# Fitting a nanobody to the acetylase RimI

The starting design is a 115-residue nanobody modelled against the ribosomal protein S18 acetylase RimI from Actinopolymorpha, with all three complementarity-determining regions (CDRs) and part of its framework touching the target. Every structure and binding effect described here is inferred by computation, and none has been observed experimentally.

Target sequence: MRVVIHVRRYQASDRPQIRTLHDRVWPPWHKGPEPPGWFTDLERIEECYLAFWVAVEERDGSEVLVGMVGADLPGADVPPHLVEGRAKLAHLSRMRIAPECRRQGVGARLCGTLVDWAAANELEAVVTNTPSNNPPARSLYRKVGFTEVGTTVVGPAELMWFDLPFQGGVRTL

Starting nanobody: QVQLQESGGGLVQAGGSLRLSCAVSGITFSRYFMYWYRQAPGKQRELVAIITPDRNTYYADSAKGRFTISRDNTKNTVYLQMDNLKPEDTAVYYCNALRQDDNYWGQGTQVTVSS

A model of the two together, with the target as the first chain:
Amino acid sequence: MRVVIHVRRYQASDRPQIRTLHDRVWPPWHKGPEPPGWFTDLERIEECYLAFWVAVEERDGSEVLVGMVGADLPGADVPPHLVEGRAKLAHLSRMRIAPECRRQGVGARLCGTLVDWAAANELEAVVTNTPSNNPPARSLYRKVGFTEVGTTVVGPAELMWFDLPFQGGVRTL
Amino acid sequence: QVQLQESGGGLVQAGGSLRLSCAVSGITFSRYFMYWYRQAPGKQRELVAIITPDRNTYYADSAKGRFTISRDNTKNTVYLQMDNLKPEDTAVYYCNALRQDDNYWGQGTQVTVSS
């Protein structure tokens, strides 16, 4: 295995491959067109994200996008207790890893890069979530320094929330 | 060279209004997330408001309903309209621009609200 995967900032030219990766790893087969507005943020990354990263692999003289992660502002779905009283924080979102590149540390490198960026830019915390029944994602977030802080229910799904403060203590739900 | 220059602060009586401006040069202003913060003596810096490149706005609880953040991308300026001011709004107000690896701060403008 001589292929090197590296993490870099998103560039506008990455958008077609970002869409491709999202479609490969996002949820089950859906009859009909994608519902309007579900993932328009991936078409407007410069406007929606404080910062965005990709993991790329060199193949045949070209870069192949094998991972992504973004730092955006907390939306309305983020529990208010994680947001209130924090001067600057980011929400880690759109974490995607190509199946063939899993268990090679790509997720930890993407998350670690985002966390380092947040610390360097004086953010007070990073927050994120994943379904409670997703052990690989939960293990990844704990490994990079997040604390599981409680759950919320959205439709049929239960979401585990994570907090990574740089100032103050962990906020439990 | 990047510069963020706040203005519009001053002394005002409780119940009054002020409009702060932050003029920005040396960057592509329209691409930046713009923040207003404040810091009173002996207190930690706290968020007041955020405006995104798309003009979506976010407010701290202390500011909701009284303060309005806006931006004019043709003048490279972000504003904070402050109404119904209270003595506890007394602070130095700072603007901040954040995008990717770029994190720029202004030097602040003093707002003093007398009772």

Numbering runs sequentially along each chain and follows no antibody scheme. The binder's Phe33 lies against target Tyr49, Leu50 and Leu73, while CDR2 meets target Arg44, Glu47 and Leu73. The binder's Tyr35, Tyr37 and Asn96 gather around target Lys88. CDR3 also runs past the strand residues Arg9 and Leu50 and the helix residues Trp117 and Asn121 of the target.

Each candidate is made from the incumbent, the best design so far, and compared with it. Mutations always refer to the binder.

## CDR1 at the Leu50 and Leu73 patch

The first candidate carries F33Y, and the predicted verdict is a large loss. The binder's Phe33 rests on target Tyr49, Leu50 and Leu73, whereas the tyrosine variant cannot be placed with confidence. Tyrosine adds only a hydroxyl, which may lack room or a hydrogen-bond partner on this largely nonpolar patch. The starting design remains the incumbent.

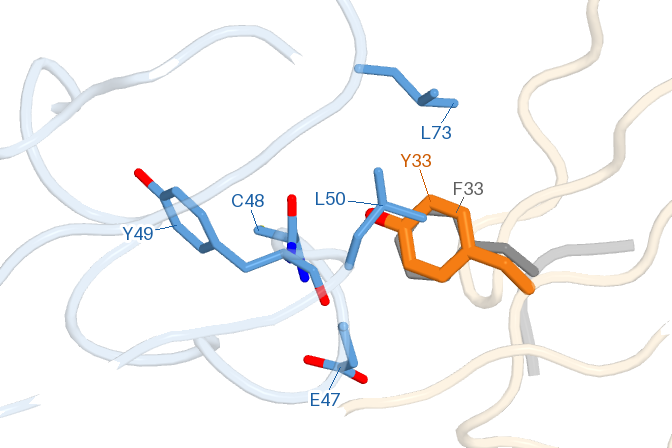
F33Y is shown near target Tyr49, Leu50 and Leu73, with the old side chain gray, the new one orange and target residues blue. These views use one predicted model apiece and draw its polar contacts as dashes; the description keeps to bonds found in a majority of the models.

## CDR3 along the target's strands and helices

The binder bearing L98S+D101Y is predicted to hold the target far less well than the incumbent. In CDR3, Leu98 packs against target Leu50 and Asn121, and Asp101 forms a salt bridge with target Arg9. The candidate gives up both a hydrophobic side chain and a negative charge, and no reliable complex emerges. Either change could be responsible.

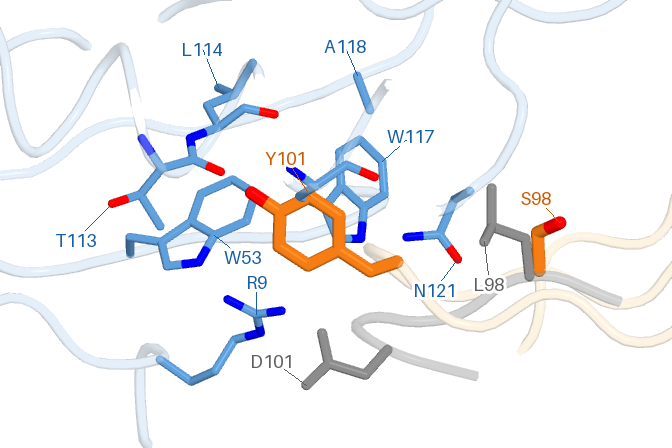
L98S+D101Y is overlaid on the incumbent's pose, near target Arg9, Trp117 and Asn121.

For this binder, D101R+N103G is expected to hinder binding severely. Arginine puts a positive charge where Asp101 pairs with target Arg9, and glycine removes the side chain of Asn103, a residue that hydrogen-bonds to the backbone of target Asn121. The model finds no convincing arrangement. Charge repulsion is a plausible cause, but it cannot be separated from the change at 103.

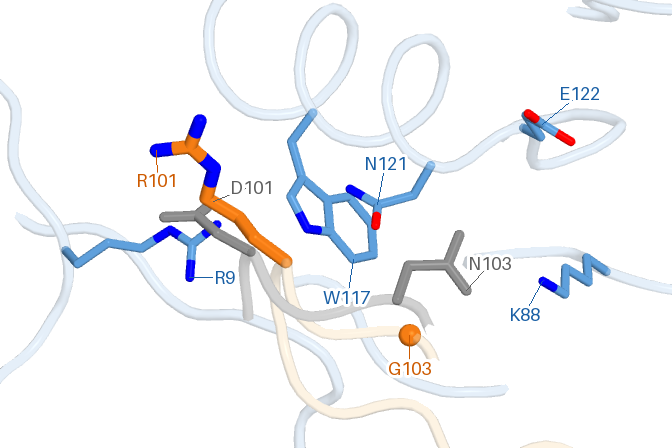
D101R+N103G is shown with target Arg9, Trp117 and Asn121.

Taken on its own, D101S appears in the model to disfavor binding strongly. Serine is small and polar, so a clash is unlikely, yet the complex again becomes uncertain. All three replacements of the binder's Asp101 remove its negative charge, and this isolated one suggests that the salt bridge to target Arg9 is an anchor.

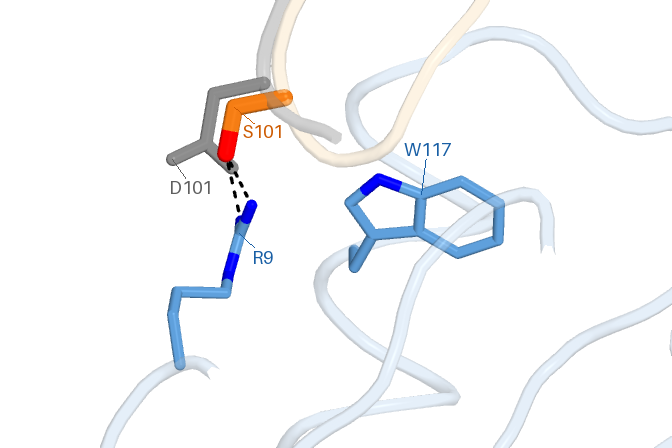
D101S is shown beside target Arg9 and Trp117.

Next comes N103Q, and the computed verdict is a gain. Like asparagine, the binder's Gln103 hydrogen-bonds to the backbone of target Asn121, but it also bonds to that residue's side chain and to target Lys88. One extra methylene seems to bring the amide within reach of these partners, although the binder's Leu98 slips off Asn121. This candidate becomes the incumbent.

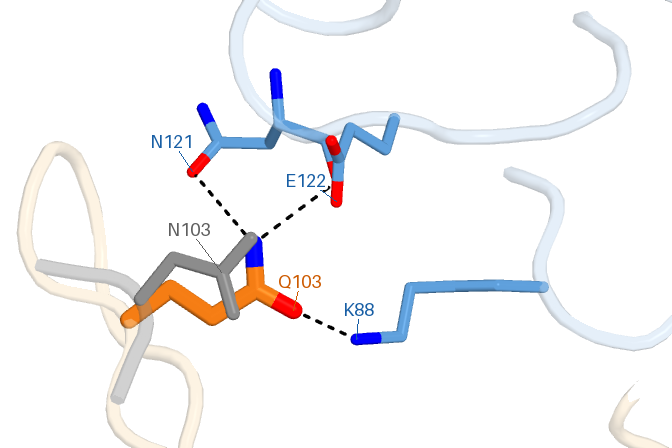
N103Q is shown with target Lys88, Asn121 and Glu122.

The binder bearing R99K is predicted to grip the target better than the incumbent. Arg99 of CDR3 only grazes target Leu50, whereas lysine hydrogen-bonds to the backbone of target Glu46 and Tyr49. Its compact ammonium group probably suits these backbone carbonyls better than arginine's broad guanidinium.

Other binder residues adjust as well. Arg31 settles against target Glu46, Leu98 regains Asn121, Gln100 packs against Arg9, and Asp61 is no longer close to the like-charged Glu84. The incumbent now carries N103Q+R99K.

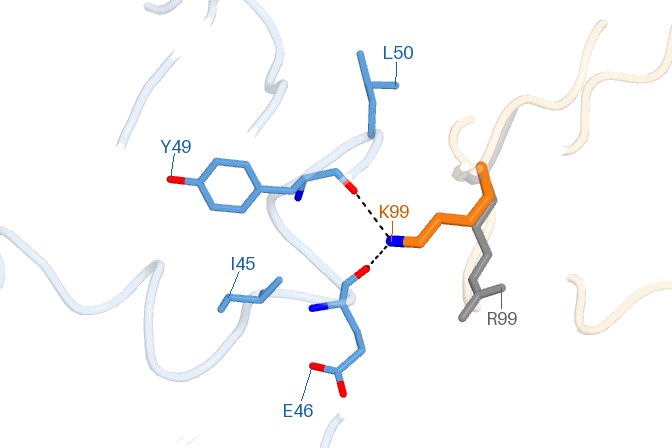
R99K is shown beside target Glu46, Tyr49 and Leu50.

## Around target Lys88 and Asn121

For this binder, Y35T is predicted to hinder binding greatly. Tyr35 of CDR1 lies against target Lys88, offering a flat ring to a long side chain. Threonine is much shorter, and the candidate has no dependable docking geometry. The ring may fill space at the interface or support neighboring binder residues.

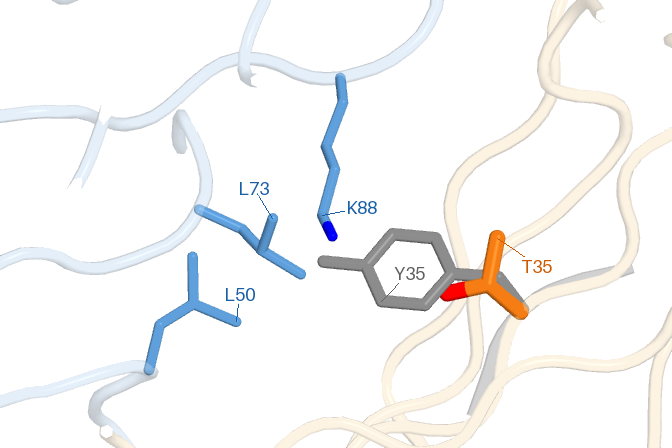
Y35T is shown with target Leu50, Leu73 and Lys88.

Taken as a pair, Y35R+L98Y appears to disfavor binding heavily in the prediction. Arginine replaces the ring beside target Lys88 with a like charge. Tyrosine brings bulk and a hydroxyl to the spot where the binder's Leu98 now touches target Leu50, Trp117 and Asn121. The placement becomes unreliable, and either mutation might account for that.

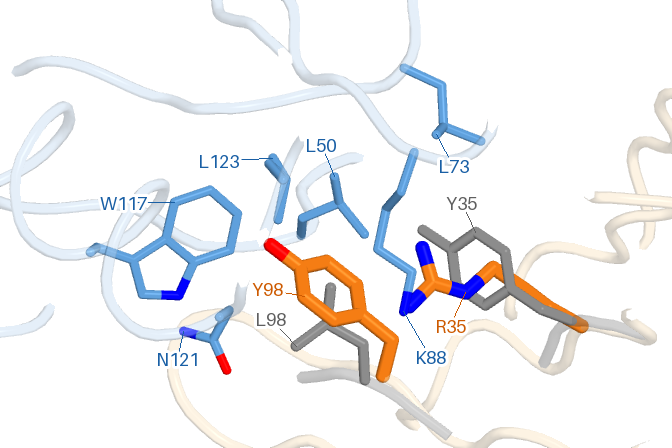
Y35R+L98Y is overlaid on the incumbent's pose, near target Leu50, Lys88 and Trp117.

For Q100A+Q103A, the modelled verdict is a large loss. In the incumbent, Gln100 packs against target Arg9 and Ala51, bonds to the backbone of Phe52, and makes backbone-mediated hydrogen bonds with Leu50 and Trp117. The binder's Gln103 links target Lys88 and Asn121. Alanines cannot supply side-chain hydrogen bonds, and no trustworthy complex results, though the pair does not reveal which glutamine matters more.

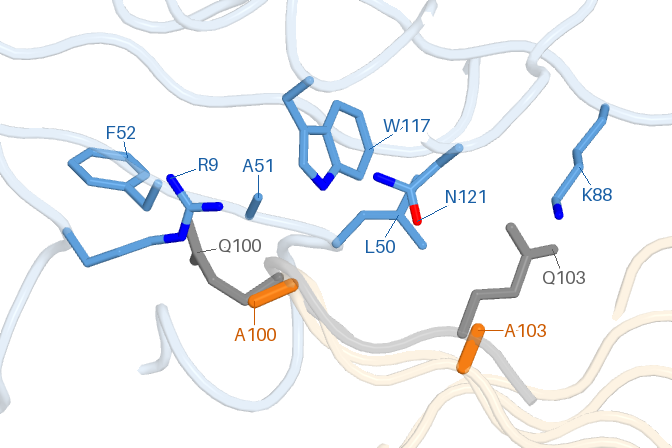
Q100A+Q103A is shown with target Arg9, Phe52, Lys88 and Asn121.

The binder bearing Q103I is expected to attach far more weakly than the incumbent. Isoleucine is branched and nonpolar, unable to replace the amide's bonds to target Lys88 and Asn121, and the model cannot settle on a binding mode. Together with the gain from N103Q, this suggests that position 103 needs polarity and benefits from reach.

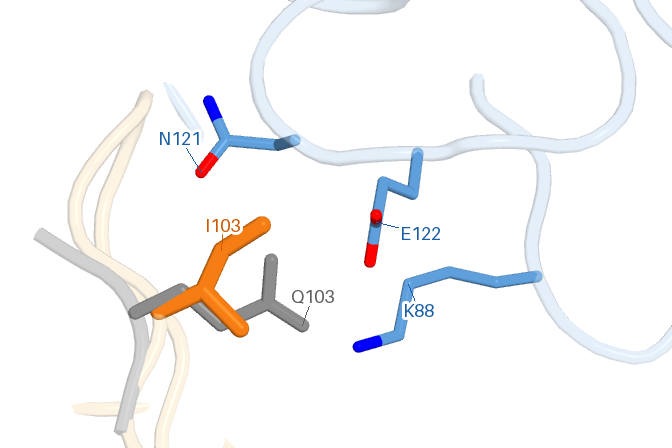
Q103I is overlaid on the incumbent's pose, beside target Lys88, Asn121 and Glu122.

## The Glu46 and Glu47 edge and the center of CDR3

For this binder, R31Q is computed to hinder binding. Arg31 of CDR1 packs against target Glu46 and forms a salt bridge with Glu47, while glutamine merely brushes Glu46. A positive charge seems useful on this acidic edge, although the penalty is smaller than those seen so far. The incumbent keeps its arginine.

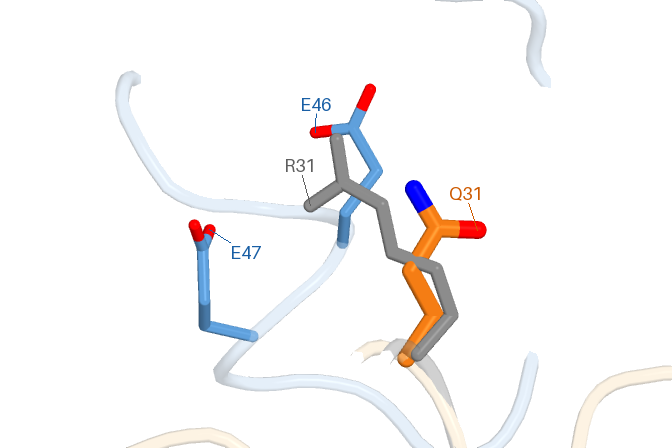
R31Q is shown beside target Glu46 and Glu47.

Taken together, the mutations L98F+Q100D appear to favor binding in the model. The binder's Phe98 keeps leucine's contacts with target Leu50, Trp117 and Asn121 and extends to Lys88 and Leu123. Its Asp100 preserves the backbone-mediated bonds with target Leu50 and Trp117 and adds a salt bridge to Arg9, giving up glutamine's contacts with Ala51 and Phe52. Fuller packing and better charge pairing could both contribute, and neither is tested alone.

There are costs elsewhere in the binder. Arg31 loses its packing and salt bridge, Gln103 loses its bond to the side chain of target Asn121, and Asp61 again approaches target Glu84. The candidate nevertheless becomes the incumbent, carrying L98F+R99K+Q100D+N103Q.

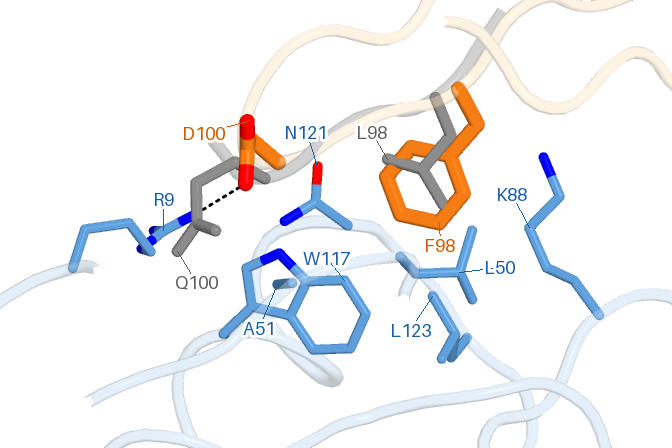
L98F+Q100D is shown with target Arg9, Leu50, Lys88, Trp117 and Leu123.

With K99I, the predicted verdict is a large loss. Isoleucine has no side-chain donor for the backbone of target Glu46 and Tyr49, and the binder's position becomes uncertain. The earlier Arg99 also lacks those bonds yet supports a complex, so the loss of positive charge or the branched shape probably matters too.

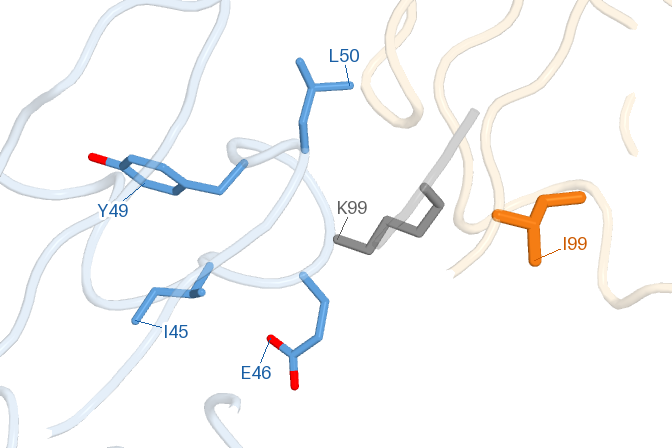
K99I is overlaid on the incumbent's pose, near target Glu46, Tyr49 and Leu50.

The binder bearing R31K is predicted to hold the target about as well as the incumbent. By now the binder's Arg31 only skims target Glu46, and lysine does the same. The swap keeps the charge and has no salt bridge to break, which may explain why it differs from R31Q. Arginine stays.

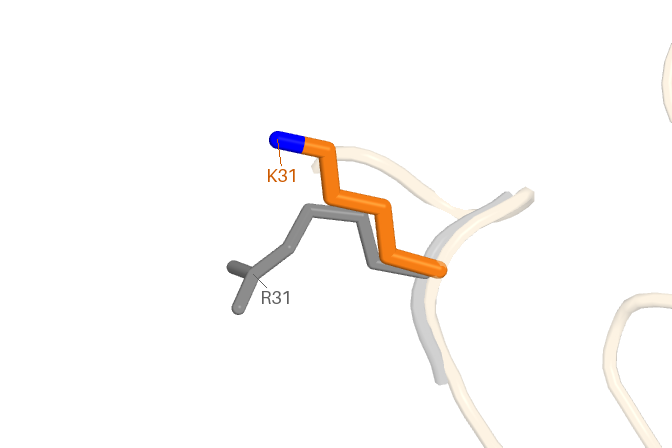
R31K is shown with no target residue close enough to be drawn.

## CDR2 beside target Leu73 and Pro74

For this binder, Y58L is roughly neutral for predicted binding. Tyr58 of CDR2 rests on target Leu73, whereas leucine rests on the neighboring Pro74. One nonpolar contact seems to stand in for the other, so an aromatic ring may be unnecessary here. The incumbent is unchanged.

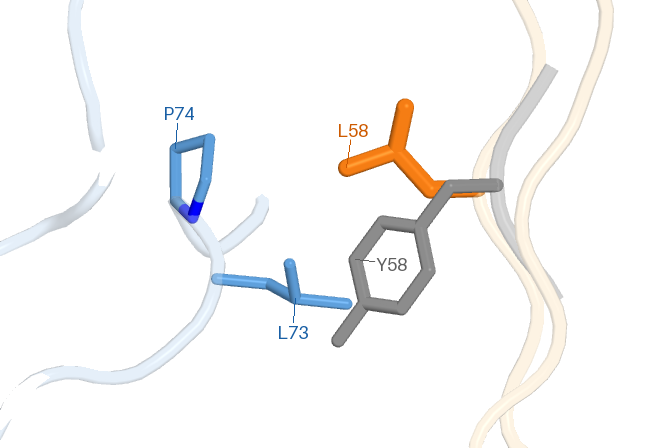
Y58L is shown beside target Leu73 and Pro74.

## CDR3 from the Tyr49 backbone to Lys88

Taken on its own, K99N appears to disfavor modelled binding strongly. Asparagine can donate hydrogen bonds, but it is neutral and probably too short to reach the backbone of target Glu46 and Tyr49. No credible complex forms. Across arginine, lysine, isoleucine and asparagine, the likeliest requirement at binder position 99 is a long, positive side chain.

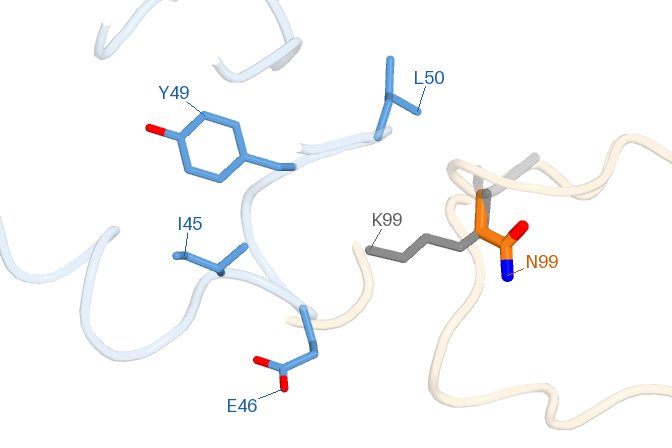
K99N is overlaid on the incumbent's pose, near target Glu46, Tyr49 and Leu50.

For F98Y, the computed verdict is a large loss. The binder's Phe98 nestles among target Leu50, Lys88, Trp117, Asn121 and Leu123, but the tyrosine variant cannot be docked with confidence. As with F33Y, an added hydroxyl may be crowded or buried without a partner. Position 98 supports a complex with leucine or phenylalanine, while every candidate with serine or tyrosine there fares badly.

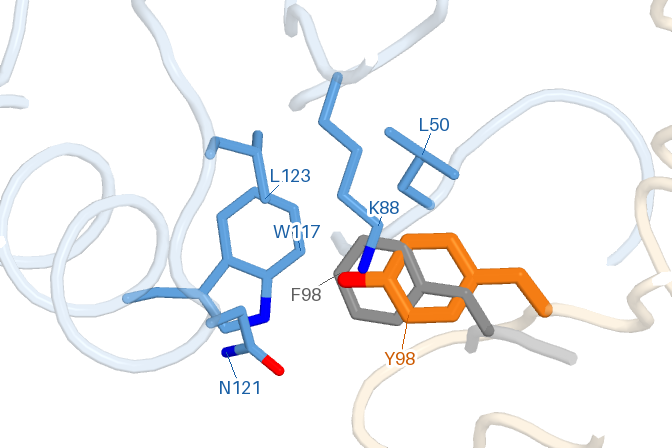
F98Y is shown among target Leu50, Lys88, Trp117, Asn121 and Leu123.

The binder bearing N96E is expected to stick about as well as the incumbent. The hydrogen bond from Asn96 to target Lys88 becomes a salt bridge, and the binder's Gln103 recovers its bond to the Asn121 side chain. However, binder Tyr35 and Tyr37 both lose their packing on Lys88, and Tyr37 loses its bond to the backbone of target Ala87. The gains and losses seem to cancel, and Asn96 stays. Since this candidate tolerates losing the Tyr35 contact, that contact alone is unlikely to explain the effect of Y35T.

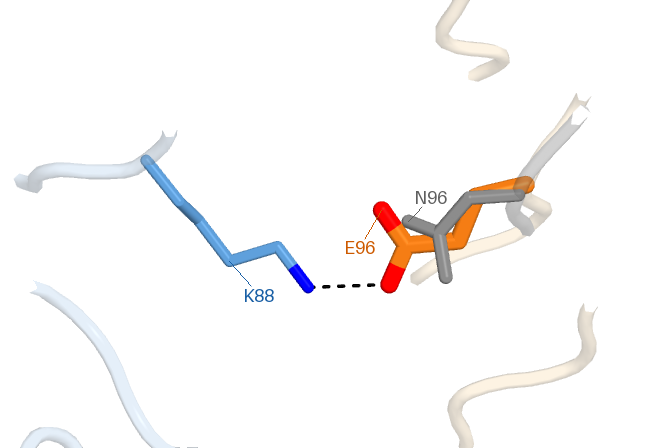
N96E is shown beside target Lys88.

## The assembled interface

The best design overall carries L98F+R99K+Q100D+N103Q, all in CDR3. It is predicted to bind far better than the starting nanobody, and its interface is modelled with confidence.

Final nanobody: QVQLQESGGGLVQAGGSLRLSCAVSGITFSRYFMYWYRQAPGKQRELVAIITPDRNTYYADSAKGRFTISRDNTKNTVYLQMDNLKPEDTAVYYCNAFKDDDQYWGQGTQVTVSS

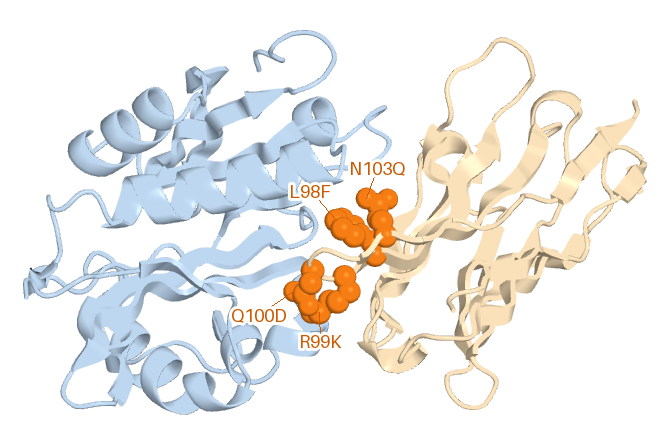
The whole final complex is shown with the target pale blue, the binder pale orange and the side chains that differ from the start as orange spheres.

## What RimI wants from a binder

The predictions favor a CDR3 that matches each neighboring patch of the target. Binder Asp101 pairs with target Arg9, joined by Asp100, whose backbone bonds with target Leu50. Lysine at binder position 99 reaches the backbone of target Glu46 and Tyr49, and glutamine at 103 spans target Lys88 and Asn121.

They also favor phenylalanine at binder position 33, against target Tyr49, Leu50 and Leu73, and at 98, among target Leu50, Trp117 and Leu123. The benefit of Phe98 over leucine is seen only alongside Asp100. Binder position 35 does best with its tyrosine. There is more freedom at 31 (arginine or lysine), 58 (tyrosine or leucine) and 96 (asparagine or glutamate).

The changes to avoid, according to the predictions, are adding a hydroxyl to the ring at 33 or 98, removing the acid at 101, placing a shorter neutral residue at 99, making 103 nonpolar and shrinking 35. Even within one chemical family, a single methylene or hydroxyl can change the modelled fit to this target.